A binder for this site has to satisfy several kinds of chemistry at once. Arginines and an aspartate crowd one helix, while a nearby strand presents both greasy side chains and backbone groups able to form hydrogen bonds. Covering such a surface means displacing water, and polar groups that lose their water generally need a new partner.

The target is a response regulator from a Betaproteobacteria bacterium, possibly a single domain of it, and the binder is a nanobody. All structures and changes in binding described here come from computation, not measurement.

Target sequence: MPLRVLIADDDRDTATMLAMVLRDEGHELHTSLRGDEVLEACRLLRPDVVIVDINMPGMSGYAIARELRERHGTLAPLLIAISGVWTRTSDRMVGTAVGFDHYLLKPCEPKEVVRLIEPLRSGLGESGAA

Starting nanobody: QVQLQESGGGLEQPGGSLRLSCATSGVAVSNLEIGWYRQAPGKQRELVATFYIDGGIEYADFVEGRFTISRDNAKNTVYLQMNGLRPEDTAVYYCHAIQFYGGGTVGTIYWGQGTQVTVSS

Folding the sequences together gives this model.
């Protein structure tokens, strides 16, 4: 089963590379370069997975995660934070935001993203398999 | 699969003490960044104390030496000893962990269910 994946990252090279790899795996990809567009895109698209750079123009990835969990609960979408810097301060900020399931450090290997979301595809295609 | 189970919350008087426990399964606690966050009604969740992977410990400024985080690797459990409790410490306290993969480039985040701490005013 294809997943609907939203990539929110103002780094065009990262967004393009992830989108290409995930599309090749059969997923439906959407991208946003601005954080303030993400919540509306999520409302319209209802993605299964959101990959969000925590440092975007507009609304921060932390605020996006908090809003998504307040609006949609804790079960969906799977939230993956992506950052070029992973420090103790970053860990604390993601913990404060509450809602991220995974971190990725840039530059990220696109196949790590494929691996992280694959259980969702398998679970959707096999009722009760999870 | 990592699971975190909190216990030890309850009702206490100002100046009192509580000890919170986070029993961990699925991975050795020494291989996690693991600690405590809290959330009072209407407020954002905030760090209380944590162990980093390298063994370093961080406390939030509001702890002011009143709380101590510790771990028992043999019991796979992390503790928060809370002394000098104040009404403003009233919150749900959550165990929080990050398990790292890929040489530290990938992390998976886990939360416990939370345990209520109430300090009477």

Residues are numbered sequentially along each chain, not by an antibody scheme. In the starting model, the binder's CDR3 runs along the target's strand from H102 to L105, while CDR1 and CDR2 face the helix carrying R88, D91 and R92. Every substitution is on the binder, and each mutant is made from the baseline, the best design so far.

The first mutant combines G56V, I98K, G104P and T105I. The two glycines graze the target's R88 and W86 respectively, I98 rests against the target's D91, and T105 lies on the target's L105, hydrogen bonding backbone to backbone. After these substitutions, the binder is predicted to hold on far more loosely than the baseline does. No reliable pose emerges, so there are no new contacts to inspect. Valine and proline allow fewer backbone shapes than glycine, which may strain the loops.

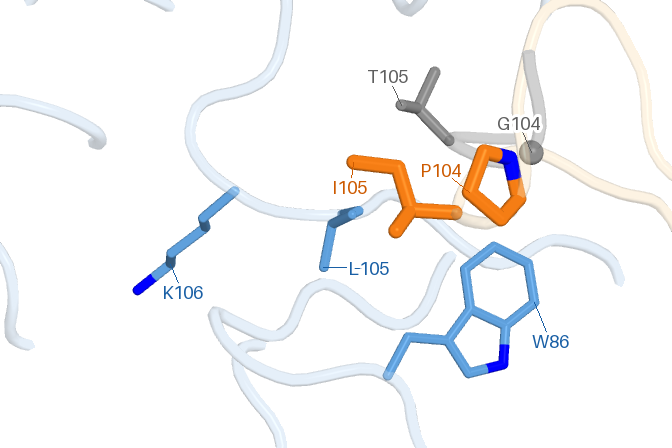
T105I and G104P laid onto the baseline's pose near the target's W86, L105 and K106, with old side chains gray, new ones orange and target residues blue. Only one of the repeated predictions is pictured each time, with dashes for its possible hydrogen bonds; only those that persist from model to model count as bonds in the text.

The next mutant carries Y52I, G56I, F100L and T108L. Y52 leans on the target's R88, which G56 just brushes. The binder's F100 touches the target's W86, and T108 hydrogen bonds to the target's H102. Here the substitutions lower predicted binding sharply, and the binder's placement becomes uncertain. Two aromatic rings and a hydrogen-bonding hydroxyl give way to aliphatic groups, and any of those losses could matter.

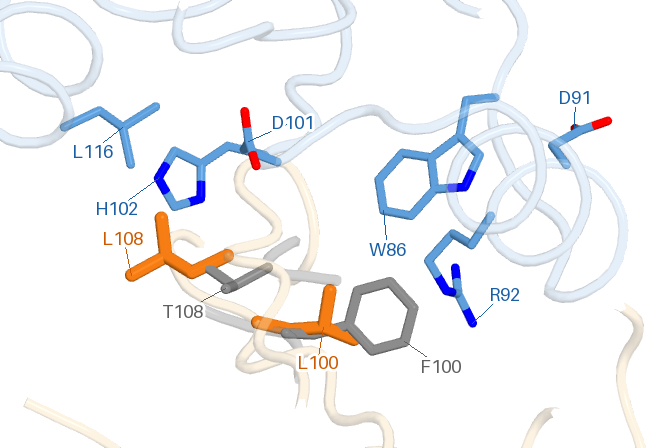
T108L and F100L, with target residues including W86, D91 and H102.

E33P, T105L, V106A and T108N come together. In CDR1, E33 sits against the target's like-charged D91. T105 and T108 meet the target's strand, and V106 nestles among the target's L104, E112 and L116. If these substitutions were made, binding would probably be compromised. The model settles on no clear arrangement, though alanine plausibly leaves valine's space underfilled.

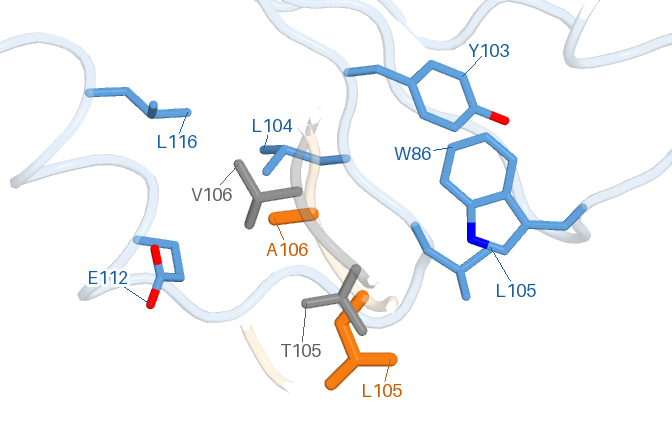
V106A and T105L, with target residues including L104, L105, E112 and L116.

I109F is tried alone. The isoleucine lies against the target's F100, D101, H102 and Y103, and its backbone bonds to that of D101. Against the baseline, this mutant is predicted to be weaker. With no dependable pose, the contacts cannot say why, and the result speaks only for phenylalanine in this particular sequence.

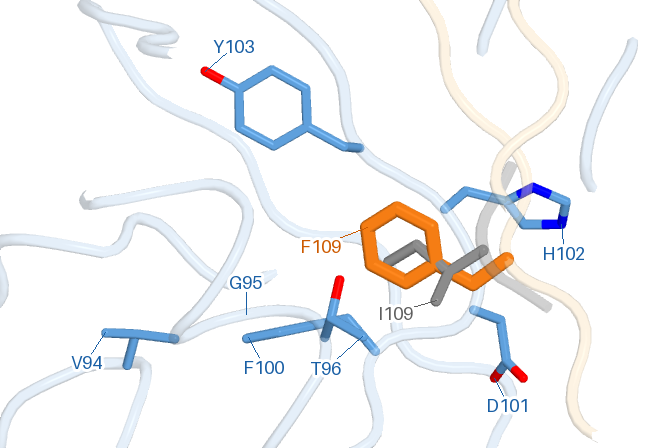
I109F, with the target's V94 and the stretch from F100 to Y103.

Another mutant joins E33D, F100W, T105S and I109L, at positions that touch the target's D91, W86, L105 and the F100 to Y103 stretch, respectively. After these substitutions, the modelled binder grips more loosely than the baseline. Its position is unresolved. Each swap keeps the general chemistry while altering size or branching, which suggests that shape matters somewhere in the set.

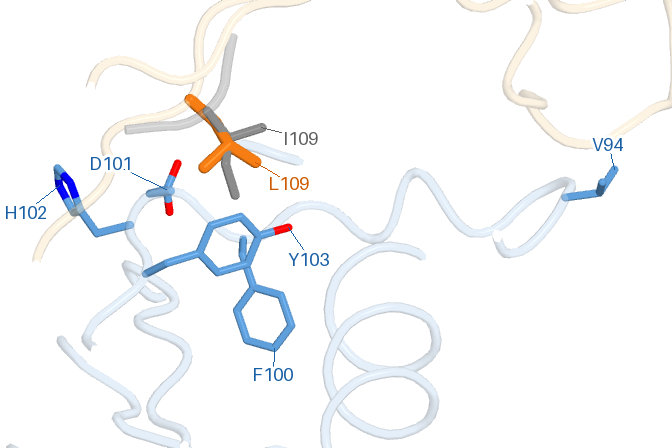
I109L, with the target's V94, F100, D101, H102 and Y103.

D54Q, I98P, F100Y and V106N follow. D54 forms a salt bridge with the target's R88, while I98, the binder's F100 and V106 contact the target's D91, W86 and the patch around L104. Here computed binding falls steeply, with no trustworthy complex to examine. Possible costs include the lost charge, a proline constraining CDR3, and a polar amide placed between leucines.

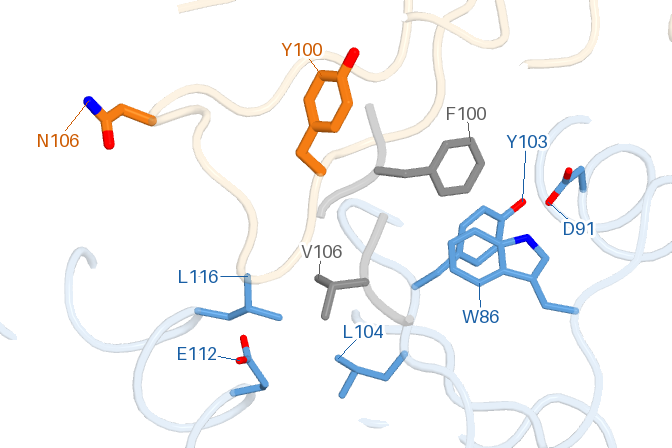
V106N and F100Y laid onto the baseline's pose, with target residues including W86, L104, E112 and L116.

E58D alters a single CDR2 residue, the glutamate that forms a salt bridge with the target's R92. If it were made, binding would probably suffer. The new contacts cannot be read reliably. Aspartate keeps the charge but is one methylene shorter, so the likely issue is reach.

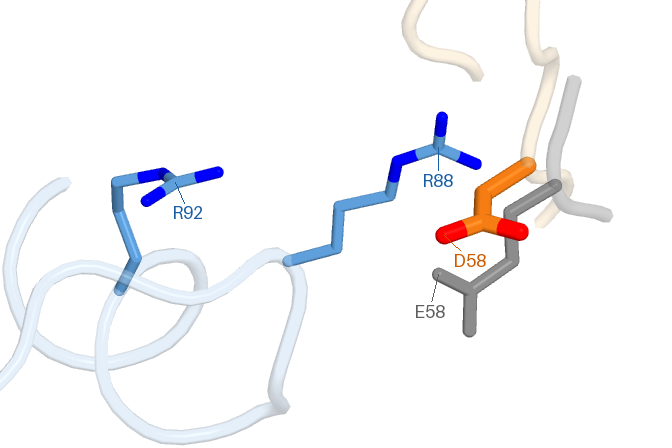
E58D, with the target's R88 and R92.

D54H replaces the aspartate paired with the target's R88. Compared with the baseline, the prediction is much weaker binding, and the pose is in doubt. Histidine is bulkier and carries no negative charge, probably making it a poor neighbor for arginine in this arrangement.

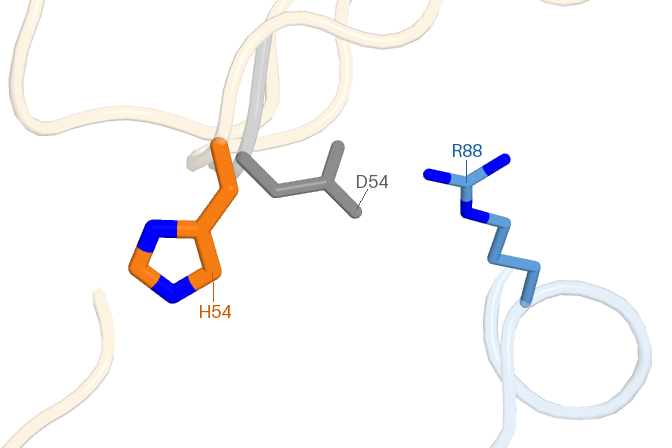
D54H laid onto the baseline's pose, beside the target's R88.

V106F changes the valine seated among the target's L104, E112 and L116. After this substitution, the binder is expected to hold on far more loosely than the baseline does. No convincing pose is found. The position stays hydrophobic, so a reasonable inference is that the space suits a compact side chain and cannot take a ring.

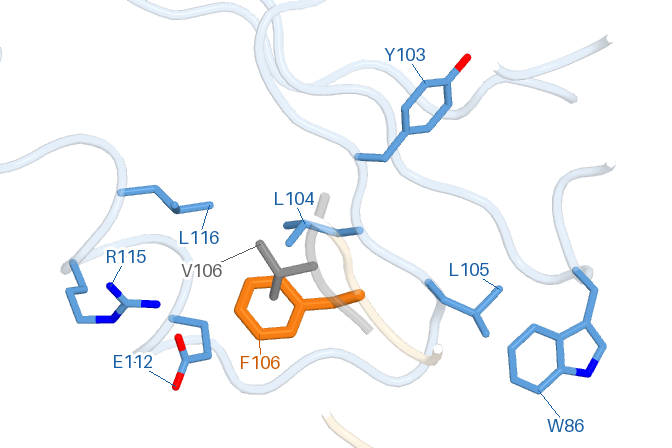
V106F, with target residues including L104, E112, R115 and L116.

The next combination is F100Y, G104Q, G107N and I109V. The first two positions lie by the target's W86, while G107 and I109 make backbone hydrogen bonds to the target's Y103 and D101. Here the substitutions cut predicted binding heavily and leave the docking ambiguous. A side chain at 107 might disturb the strand pairing, although this mutant cannot separate that from the other changes.

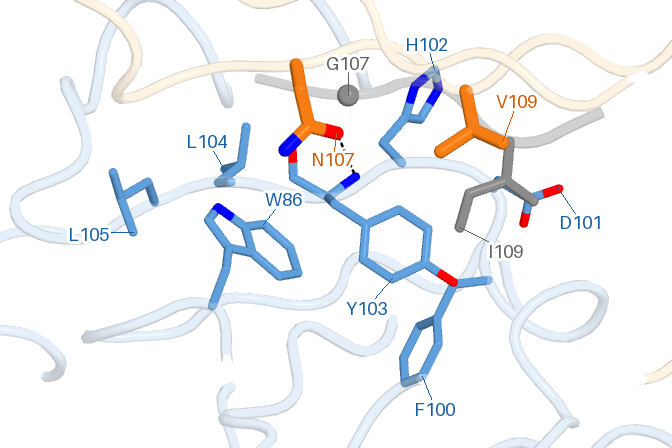
I109V and G107N, with target residues including D101, H102, Y103 and L104.

F100L, V106L, T108R and I109L arrive together. The binder's F100 touches the target's W86, and the other three line the target's strand and its surroundings, from D101 to L116. If these were made, binding would probably be badly compromised. The model cannot place the binder with assurance. Larger side chains at 106 and 108 may crowd the closely paired backbones.

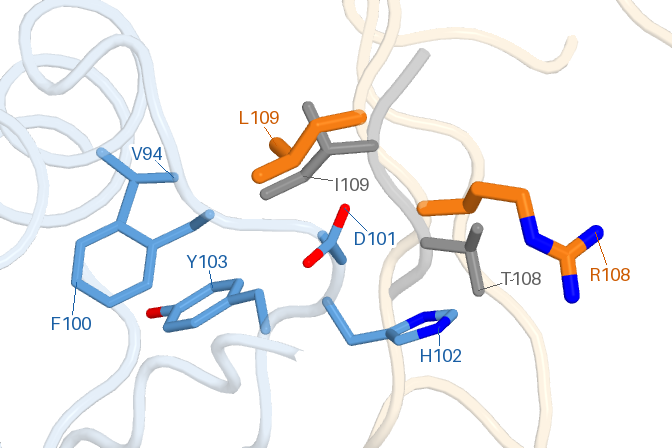
I109L and T108R, with the target's V94 and F100 to Y103.

Y52L swaps the CDR2 tyrosine that lies against the target's R88. Set against the baseline, it is computed to be weaker, without a well-defined pose. An aromatic face can stack with arginine's flat guanidinium group, and leucine probably offers a poorer match.

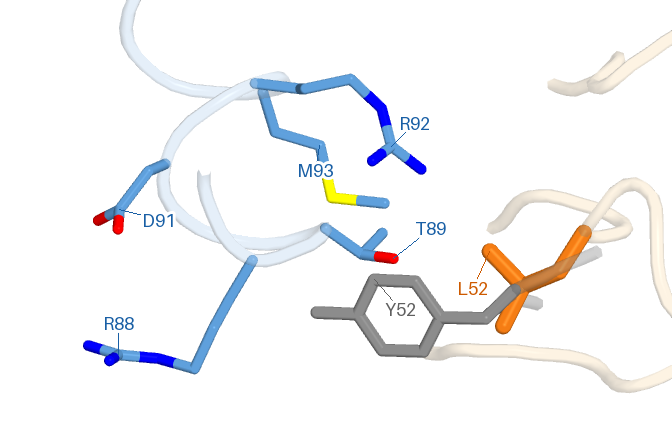
Y52L, with target residues including R88, D91 and R92.

D54N turns the salt-bridge partner of the target's R88 into an amide. After this substitution, the predicted hold is looser than the baseline's, and the geometry is unclear. Asparagine preserves the shape and removes the charge, so, together with D54H, it suggests that the starting design benefits from a negative charge here.

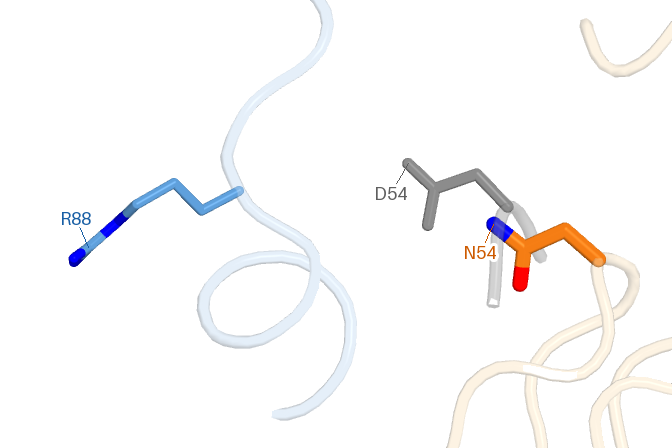
D54N, beside the target's R88.

G56S, G104M, T105R and I109F make up the next mutant. The glycines only skim the target's R88 and W86, while T105 and I109 pair with the target's backbone at L105 and D101. Here the substitutions raise predicted binding, and all four are carried into a new baseline.

S56 gains a hydrogen bond to the target's R88. R105 keeps threonine's contacts and adds a hydrogen bond to the backbone of the target's P107. F109 retains the isoleucine's contacts and also reaches the target's V94, while M104 has no consistent partner. Added polar bonds and broader packing could explain the gain, but no single substitution can claim it. Since I109F alone was predicted to be weaker, its effect appears to depend on the accompanying changes.

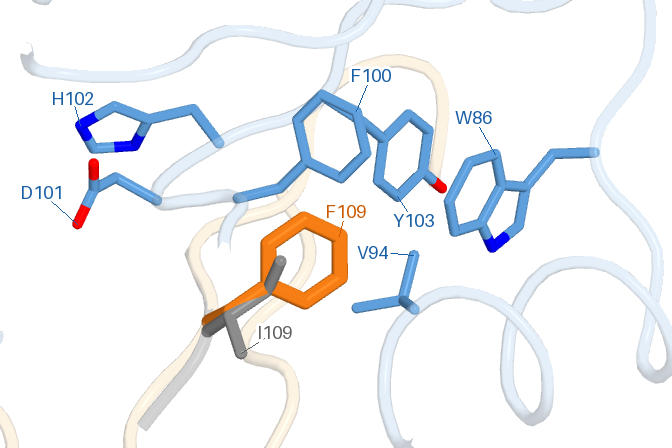
I109F, with the target's W86, V94 and F100 to Y103.

On this new baseline, E33K reverses the charge of a glutamate sitting close to the target's D91. If it were made, binding would probably be severely compromised. No credible pose remains, and the baseline's contacts do not explain the drop, since relieving repulsion ought to help. One possibility is that the target's nearby R88 and R92 make a lysine unwelcome.

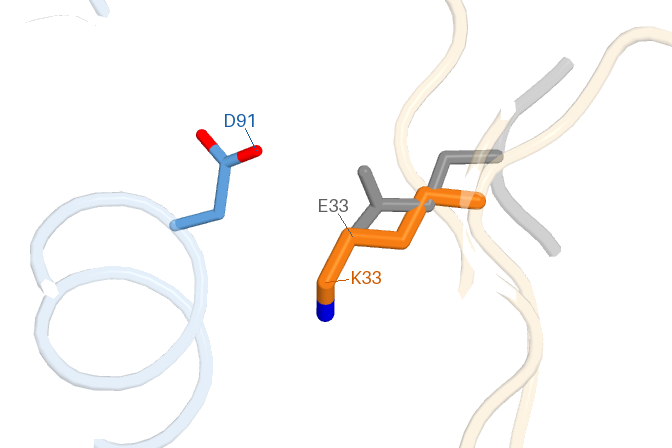
E33K, beside the target's D91.

E58S removes the glutamate bridging to the target's R92. Relative to the baseline, the predicted binding is weaker. Serine makes no lasting contact, and the interface shifts. The binder's E33 leaves the target's D91 to pair with R92, and the binder's L47 and I98 pick up the target's M93 and R92. Meanwhile, framework residues Y37 and R45 lose the target's G95 and V98. As with E58D, a long acidic side chain seems hard to replace here.

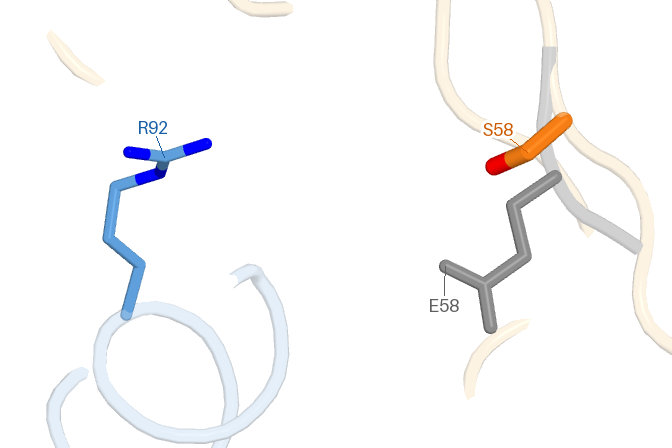
E58S, beside the target's R92.

F100R changes a CDR3 phenylalanine that, in the current baseline, no longer has a steady contact with the target. After this substitution, the binder is predicted to hold on far more tightly, and the mutant becomes the baseline. R100 forms a salt bridge with the target's D91 and a hydrogen bond to the target's Y103. An idle side chain now links helix and strand, which likely accounts for the gain.

Elsewhere, the binder's Y52 gains a hydrogen bond to the target's R92, while D54 and S56 lose their bonds to the target's R88. Those bonds are evidently dispensable in this modelled arrangement.

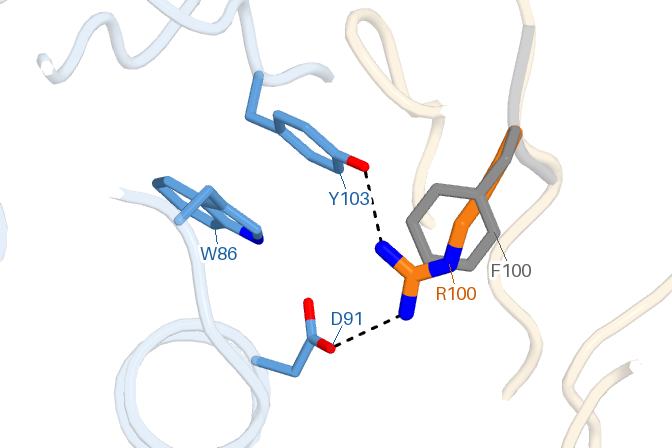
F100R, with the target's W86, D91 and Y103.

R100K, R105N, G107S and F109N are then combined. R100 engages the target's D91 and Y103, R105 bonds to the target's backbone at L105 and P107, and G107 pairs with the target's Y103. F109 spreads across the target's W86, V94 and F100 to Y103. Here predicted binding drops a long way, and the complex loses definition. Lysine lacks arginine's forked hydrogen-bonding group and asparagine cannot replace a broad nonpolar ring, but the blame cannot be divided among the four.

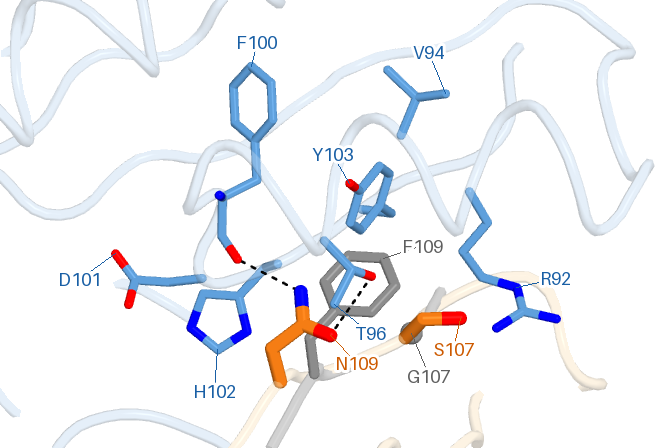
F109N and G107S, with target residues including V94, F100, H102 and Y103.

The best design overall is therefore the F100R mutant, which also carries G56S, G104M, T105R and I109F. It is predicted to bind far better than the starting nanobody, with a confidently modelled interface.

Final sequence: QVQLQESGGGLEQPGGSLRLSCATSGVAVSNLEIGWYRQAPGKQRELVATFYIDGSIEYADFVEGRFTISRDNAKNTVYLQMNGLRPEDTAVYYCHAIQRYGGMRVGTFYWGQGTQVTVSS

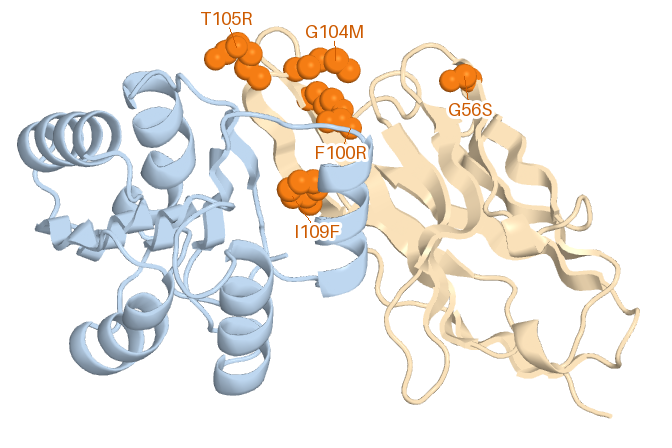
The whole final complex, with the target pale blue, the binder pale orange and side chains that differ from the start shown as orange spheres.

For this target, the predictions favor a CDR3 that pairs its backbone with the target's D101, Y103 and L105 through binder positions 109, 107 and 105. Along that run, the best model has a compact valine at 106 and a threonine at 108 that bonds to the target's H102. Glycine stays at 107, though it was never changed alone. Arginine at 105 and phenylalanine at 109 are supported only as part of a set with S56 and M104.

On the helix, the predictions favor arginine at binder position 100 to meet the target's D91, the clearest single gain. They also favor a full-length glutamate at 58 for the target's R92 and an aromatic tyrosine at 52 for its R88 and R92. Framework residues Y37, R45 and W111 cover the target's G95 and V98, but were not varied.

The predictions argue against a bulky ring at 106, a shorter side chain at 58, leucine at 52 and lysine at 33, however inviting the neighboring aspartate looks. Removing the charge at 54 is also disfavored in the starting design, although its salt bridge is absent from the final model.